# Reading a Nanobody Interface on a Bacterial Acyltransferase

A phenylalanine sits in a loop of this bacterial acyltransferase, its oily ring flanked in sequence by a serine and an aspartate. What should a nanobody offer such a mixed surface?

Target sequence: MLCLPTTETPIPHLSIGQGTVIGRFAHIVSTVNVVIGEKVLIADRVYISDNLHSFDDIEKSVIDQPVVSAGKVNIGDNVWIGEGVSIVGASIGRNSVVGANSVVIHDIPKYSVAVGSPAKVIKQYNFETKRWEKIDARR

Starting nanobody: QWQLVESGGGLVQAGGSLRLSCTASGFISGAFYAGWYRQTAGNEREWVAFIISETNTKYADSVKGRFTISRDNAKNTVYLQMNSLKPEDTAVYYCAAHDFALRSSSWGQGTPVTVSS

A model of the two together, with the target as the first chain:
């Protein structure tokens, strides 16, 4: 787990709630603020970052290159993140599932199942019917 | 290996507008972020804008309010709309992108923009 300071926020923050399990080879990078809730299941080889590196010089070391905030990263309670998932500058609402090898670059609502590269919501929990329901075509 | 191709550069008077395009060719997953950079003679490339998603964009202070970055996911194309152009915007403009699924990056060849006063 890695916290990297930036020129805009010299004191980065990373918090991980109680009961959260993190798989092997995870990379969690915070340059501003990354919050992971309670009882989150993070499988192997997951990447989580609130920043992007500039493309401007491949010969400079990572430390010498500008880092741009990609956006706030909040992972809600009881989220299940599948193996090989990447989460960059996007948040996941509580009680949601992200399928293996997905790439999350848009926020995922609570009580949702999302898959793909980029990840898209394919199911949501319907509290009236008390069922997980497939999503119709989104606009 | 996928490639990026810029277009839309040219000569424009100060106060005018241009729209640059950057299209990915070859295989790309669609899960990518992209940016625009610019370079004047004798200087290092300067970051201009990033786009992470349709609703997540970032701009350098020098272009905020004048430039807009956008993307068309169906065409794997990124745009830079440049309004209220100034002579100091004269540069060669480059796009770059990183595909998270492929774990690879690419640069375009550059498209020159000249803003005359």
């Amino acid at each position: 787990m890695l916290c990297l300071p930036t020129t805009e926020t010299p004191i980065p923050h990373l918090s991980i709630g109680q009961g959260t399990v993190i798989g092997r080879f995870a990379h969690i990078v915070s340059t501003v603020n990354v919050v992971i809730g309670e009882k989150v299941l993070i499988a192997d080889r997951v990447y989580i970052s609130d920043n992007l590196h500039s493309f401007d010089d491949i010969e400079k070391s990572v430390i010498d290159q500008p880092v741009v905030s990609a956006g706030k990263v909040n992972i809600g309670d009881n989220v299940w993140i599948g193996e090989g998932v990447s989460i960059v500058g996007a948040s996941i609402g509580r009680n949601s599932v992200v399928g293996a090898n997905s790439v999350v670059i848009h926020d995922i609502p609570k009580y949702s199942v999302a898959v793909g590269s980029p990840a898209k919501v394919i199911k949501q929990y319907n509290f009236e019917t008390k069922r997980w329901e497939k999503i119709d075509a989104r606009r | 290996q996928w490639q990026l191709v810029e277009s839309g550069g040219g000569l424009v008077q100060a106060g005018g507008s241009l729209r640059l395009s950057c299209t990915a060719s070859g295989f790309i997953s669609g899960a990518f972020y992209a940016g625009w950079y610019r370079q004047t003679a004798g200087n290092e490339r300067e970051w201009v804008a990033f786009i992470i998603s349709e609703t997540n964009t970032k701009y350098a202070d020098s272009v905020k309010g004048r430039f807009t970055i956008s993307r068309d996911n169906a065409k794997n194309t990124v745009y830079l709309q440049m309004n209220s152009l100034k002579p100091e915007d004269t540069a060669v403009y480059y796009c770059a992108a990183h595909d998270f699924a492929l774990r690879s990056s690419s640069w375009g060849q550059g498209t020159p923009v000249t803003v005359s006063s």

Nothing here is measured: structures and outcomes alike are computed predictions. Numbering is sequential along each chain and follows no antibody scheme. Target residues are always marked as such, and all others are the binder's. Each variant is compared with the template, the best design so far.

## Tyr33 to His, Ser53 to Gly, His98 to Phe

Is there any binding benefit from these swaps, one in each binding loop (CDR)?

Result: None; they are a predicted liability. Neither design docks reliably, so contacts cannot tell us why. The start remains the template.

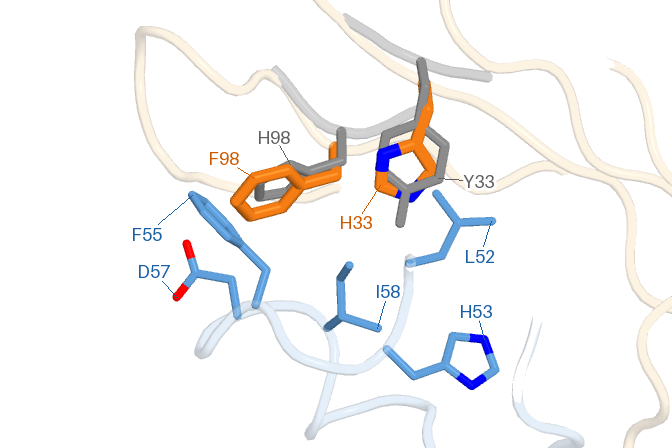
Tyr33 to His and His98 to Phe, with old side chains gray, new ones orange, and target residues, including Leu52, His53 and Phe55, blue. In every panel, a dashed line is a polar contact in that particular model; the description keeps to bonds found in a majority of the models.

## Ser53 to Thr

Does Ser53 to Thr, in CDR2, make binding tighter or looser?

Result: Tighter, by prediction, and this becomes the template. A credible pose appears, with Thr53 against target Ile105 and His106. Threonine keeps the hydroxyl and adds a methyl group, which plausibly suits the isoleucine.

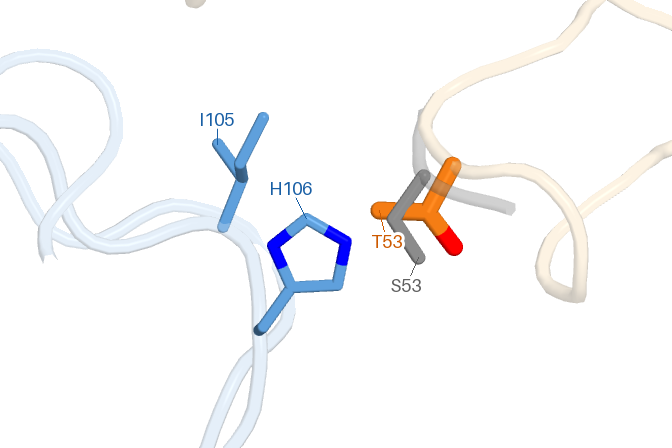
Ser53 to Thr beside target Ile105 and His106.

## Ile52 to Leu, Phe100 to Leu

Should these CDR2 and CDR3 swaps go into affinity maturation?

Result: Yes; they boost predicted binding, and both are kept. Residue 52 still meets target Leu52 and Ile105 and adds target Val88. Residue 100 releases target Ile105 but holds target Val88 and Val103. In the framework, Trp47 reaches target Pro66, and Trp107 hydrogen-bonds to the backbone of target Phe55. Together, the leucines may fit this aliphatic patch better.

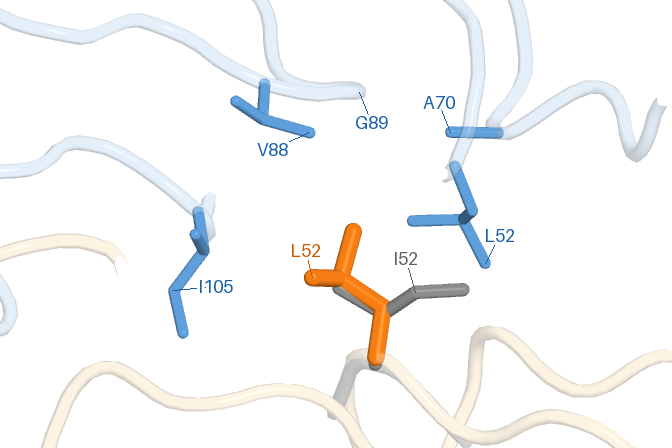
Ile52 to Leu near target Leu52, Val88 and Ile105.

## Gly30 to Glu, Thr53 to Leu

Does binding gain from an acid in CDR1 and more bulk in CDR2?

Result: No, the pair is a predicted liability. Glu30 loses glycine's faint contact with target Ser117 and Pro118, while Leu53 keeps threonine's partners. Tyr37 gains target Val62 and Gln65, but packing elsewhere on target Leu52, Val68 and Val88 thins, which may outweigh that gain.

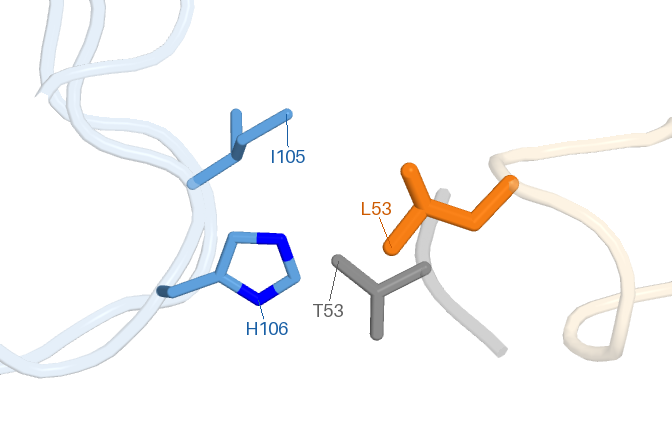
Thr53 to Leu beside target Ile105 and His106.

## Arg103 to Ile, Ser105 to Met

Would you expect this greasier CDR3 to bind more tightly or more loosely?

Result: Far more loosely, the prediction says. Arg103 grazes target Arg45, Gly84 and Ser86, whereas isoleucine finds no lasting partner. Met105 turns a light touch on target Phe55 into packing, but Trp47 leaves target Pro66. These small changes hardly explain so large a drop.

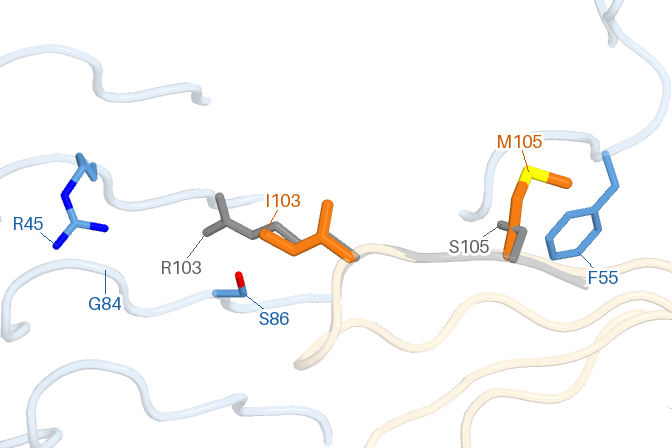
Arg103 to Ile and Ser105 to Met with target Arg45, Phe55, Gly84 and Ser86.

## His98 to Arg, Leu102 to Thr

Do these CDR3 swaps belong in affinity maturation?

Result: Yes; modelled binding improves, and both join the template. Arg98 lies against target Phe55 as histidine does, and residue 102 stays off the target. Gly30 gains a backbone hydrogen bond with target Ser117, while Trp47 loses target Pro66 and Val68. Arginine often pairs well with aromatic rings, but neither swap is tested alone here.

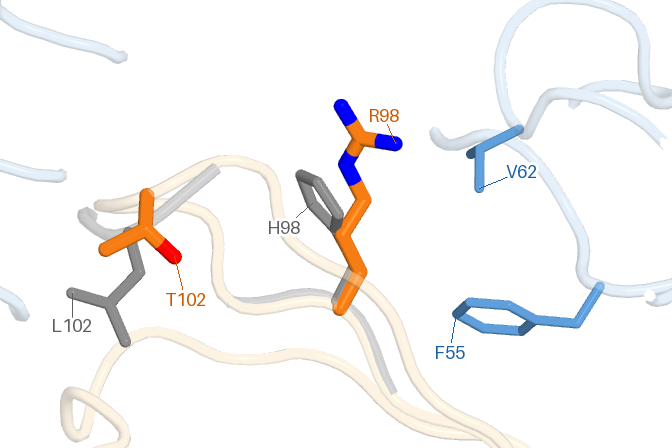
His98 to Arg and Leu102 to Thr with target Phe55 and Val62.

## Tyr33 to Leu, Ala34 to Trp, Ala96 to Leu

Any benefit from these hydrophobic swaps in CDR1 and CDR3?

Result: None; predicted binding falls sharply. The pose shifts, and all three positions lose touch with target Phe55. Leu33 packs among target Leu52, Val88 and Ile105, without tyrosine's hydrogen bond to the backbone of target His53. Trp34 has no stable partner, and Leu96 only brushes target Ile105. The added bulk may be incompatible with the old pose.

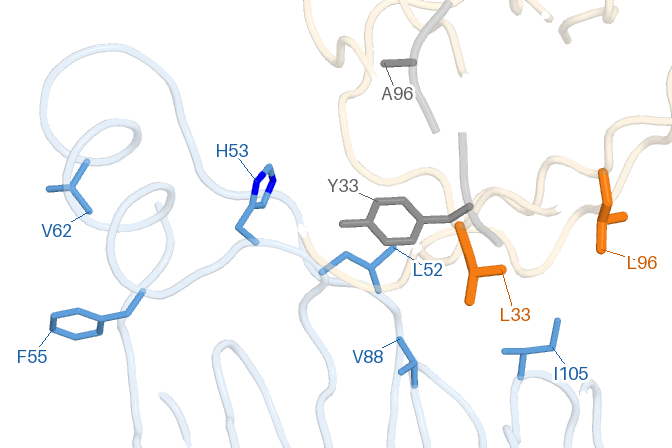
Tyr33 to Leu and Ala96 to Leu with target Leu52, His53, Phe55, Val88 and Ile105.

## Asn56 to Met, Arg98 to Val

With these CDR2 and CDR3 positions made nonpolar, is the grip tighter or looser?

Result: Much looser, as modelled. Met56 touches target Ala70 but loses asparagine's hydrogen bond to its backbone. Val98 still meets target Phe55, and Gly30's bond to target Ser117 disappears. Packing seems a poor substitute for these polar groups.

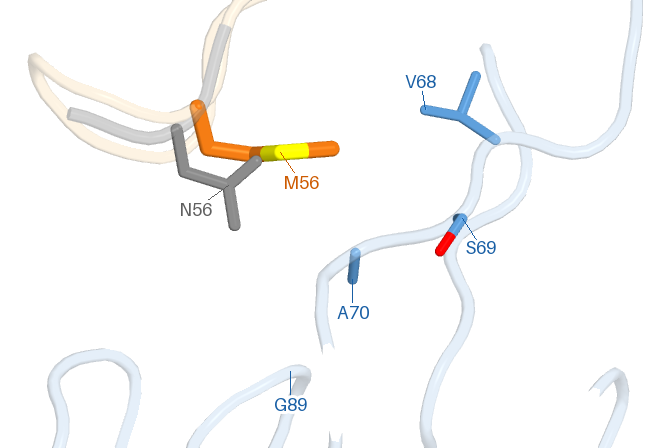
Asn56 to Met near target Val68, Ser69 and Ala70.

## Phe50 to Ile, Thr53 to Met, Ser105 to Met

Should we carry these CDR2 and CDR3 swaps forward?

Result: No; they badly undermine predicted binding. Residue 50 keeps target Val68 but loses target Leu52. Met53 retains threonine's partners, yet the binder's Leu52 comes off target Ile105. Gains elsewhere, including Met105 against target Phe55, apparently cannot repay the disturbed CDR2 packing.

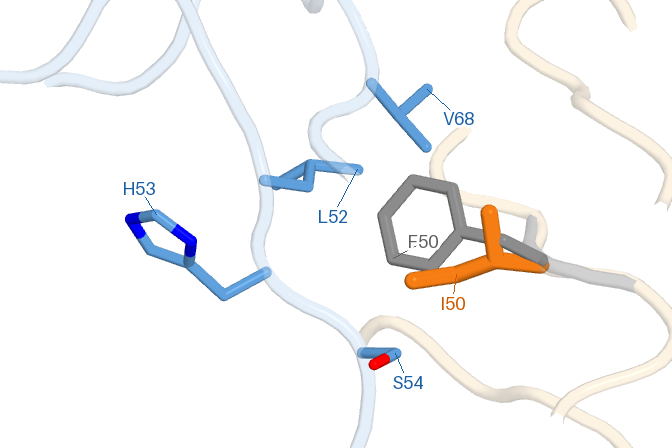
Phe50 to Ile near target Leu52 and Val68, with the old binder laid onto the new pose.

## Gly30 to Asp, Phe50 to Met, Ser104 to Thr

Is anything gained from this set, spread over all three CDRs?

Result: Yes, a predicted benefit, and all three enter the template. Flexible Met50 holds both of phenylalanine's partners, target Leu52 and Val68. Asp30 gives up the backbone bond to target Ser117, and residue 104 remains out of contact. Meanwhile Trp47 regains target Val68, and Arg103 hydrogen-bonds to target Ser86 and the backbone of target Arg45, so the benefit may be indirect.

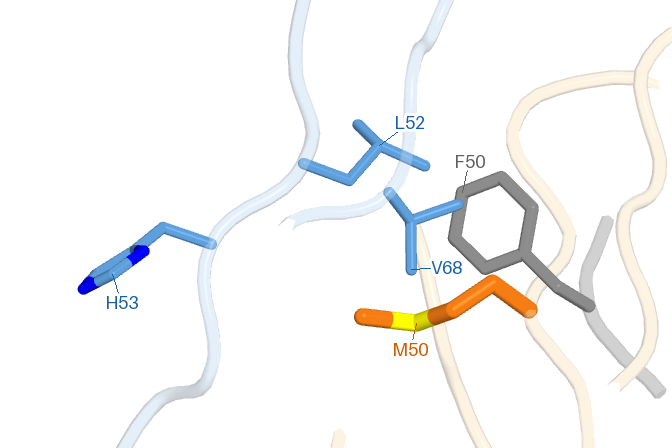
Phe50 to Met beside target Leu52, His53 and Val68.

## Lys58 to Tyr, Arg103 to Ser

Can you tell whether this variant binds more tightly or more loosely than the template?

Result: More loosely, by prediction. In CDR2, Tyr58 keeps lysine's contact with target Val68 and adds target Leu52, Ser69 and Ala70, bonding to the alanine's backbone as Asn56 lets go. Ser103, however, loses arginine's hydrogen bonds, probably because it is too short to reach.

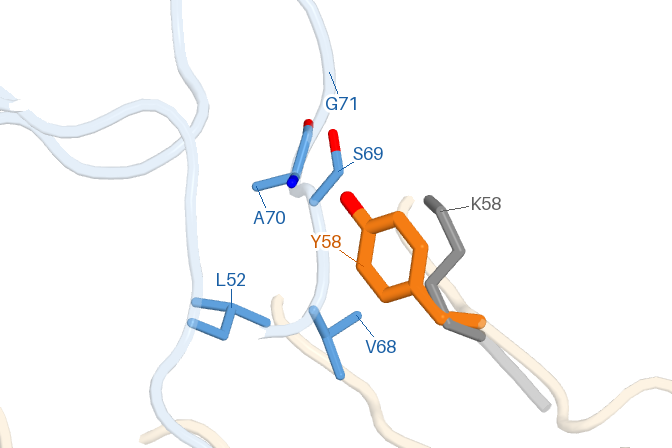
Lys58 to Tyr with target Leu52, Val68, Ser69 and Ala70.

## Phe32 to Tyr

Should Phe32 to Tyr, in CDR1, go into affinity maturation?

Result: Optional; predicted binding is about the same, so the template stays. Neither ring engages the target steadily. Trp107 loses a hydrogen bond to target Asp56 at no evident cost.

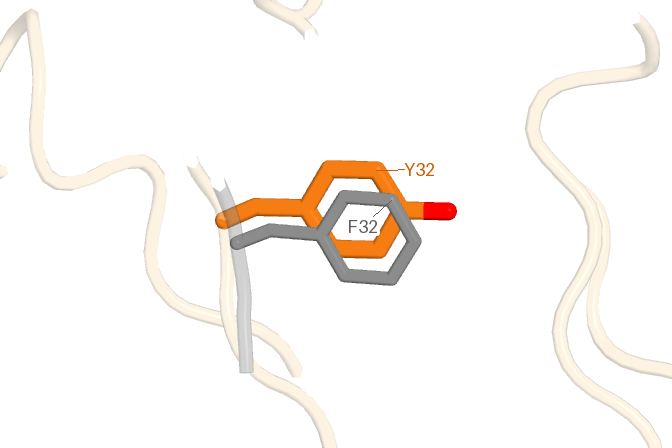
Phe32 to Tyr, with no target residue close enough to draw.

## Tyr33 to Phe, Leu100 to Phe, Arg103 to Gly

Any binding benefit from these CDR1 and CDR3 swaps?

Result: None; they are a severe predicted liability. Lacking the hydroxyl, Phe33 keeps target Leu52 but loses target Phe55 and the bond to target His53. Gly103 forfeits arginine's bonds. Phe100 adds target Leu52 to its partners, which seems too little compensation.

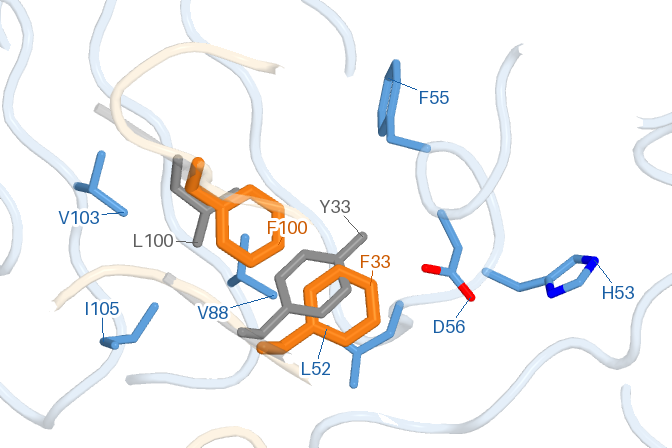
Leu100 to Phe and Tyr33 to Phe with target Leu52, His53, Phe55, Val88 and Val103.

## Asp30 to Gln, Leu52 to Gln, Ala101 to Tyr

Do these swaps tighten binding or loosen it?

Result: They loosen it greatly, as computed. Residue 30 still skims target Ser117 and Pro118. In CDR3, Tyr101 packs against target Asn101, Val103 and Ser117, where alanine hardly reaches. Gln52 trades packing on target Val88 for a hydrogen bond to its backbone. Placing an amide between target Leu52 and Ile105 may cost more in lost hydration than that bond returns.

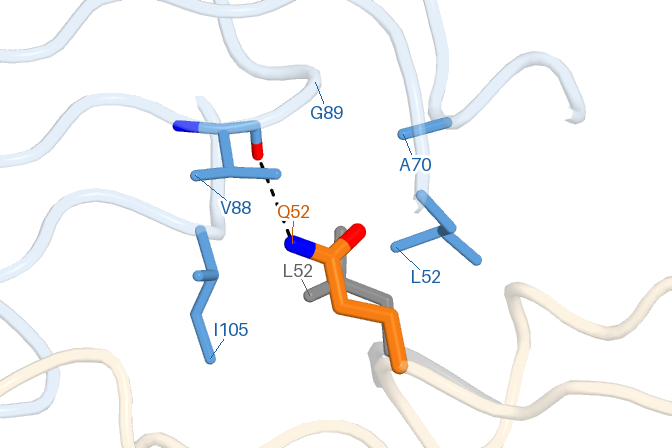
Leu52 to Gln near target Leu52, Val88 and Ile105.

## Arg98 to Ile

Does Arg98 to Ile deserve a place in affinity maturation?

Result: No; it weakens predicted binding. Isoleucine still touches target Phe55, but Tyr33 and Ala96 no longer pack there. This lone swap suggests that arginine's length or charge helps seat the ring among its other partners.

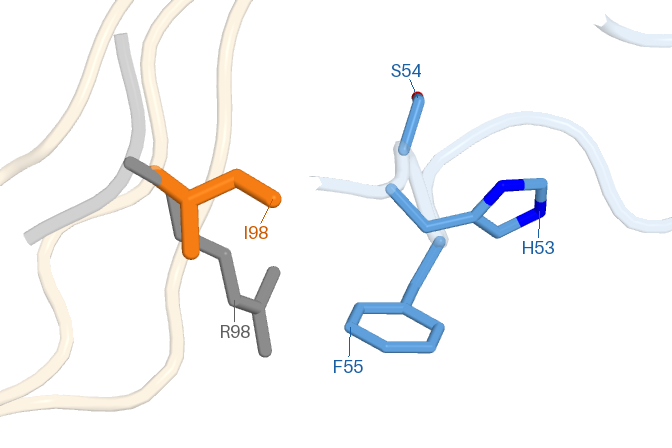
Arg98 to Ile beside target His53, Ser54 and Phe55.

## What does this target want?

The best design is the template formed by Gly30 to Asp, Phe50 to Met and Ser104 to Thr, which inherits Leu52, Thr53, Arg98, Leu100 and Thr102. It is predicted to bind far better than the start, through a confidently modelled interface.

Final sequence: QWQLVESGGGLVQAGGSLRLSCTASGFISDAFYAGWYRQTAGNEREWVAMILTETNTKYADSVKGRFTISRDNAKNTVYLQMNSLKPEDTAVYYCAARDLATRTSSWGQGTPVTVSS

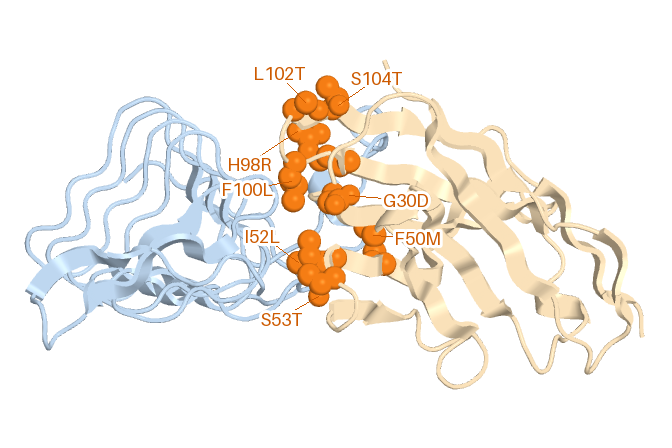
The final complex, with the target pale blue, the binder pale orange and side chains that differ from the start as orange spheres.

The predictions favor surrounding target Phe55 with Tyr33, a small Ala96 and a long, charged Arg98. Over target Leu52, Val68, Val88, Val103 and Ile105, they favor medium-sized hydrophobic side chains: Met50, Leu52 and Leu100, with compact Thr53 alongside. Ala31, Trp47, Lys58 and Trp107 extend the packing.

They also favor polar groups that reach the target's backbone, as Tyr33, Asn56 and Arg103 do. Every variant replacing one of these fares worse, though always with other swaps present; only Thr53 and Arg98 have support from single swaps.

The patterns to avoid appear to be bulk at 34 and 96, a polar residue at 52, larger side chains at 53 and beta-branched ones at 98. Above all, the predictions favor keeping the established packing and polar anchors together over adding contacts at their expense.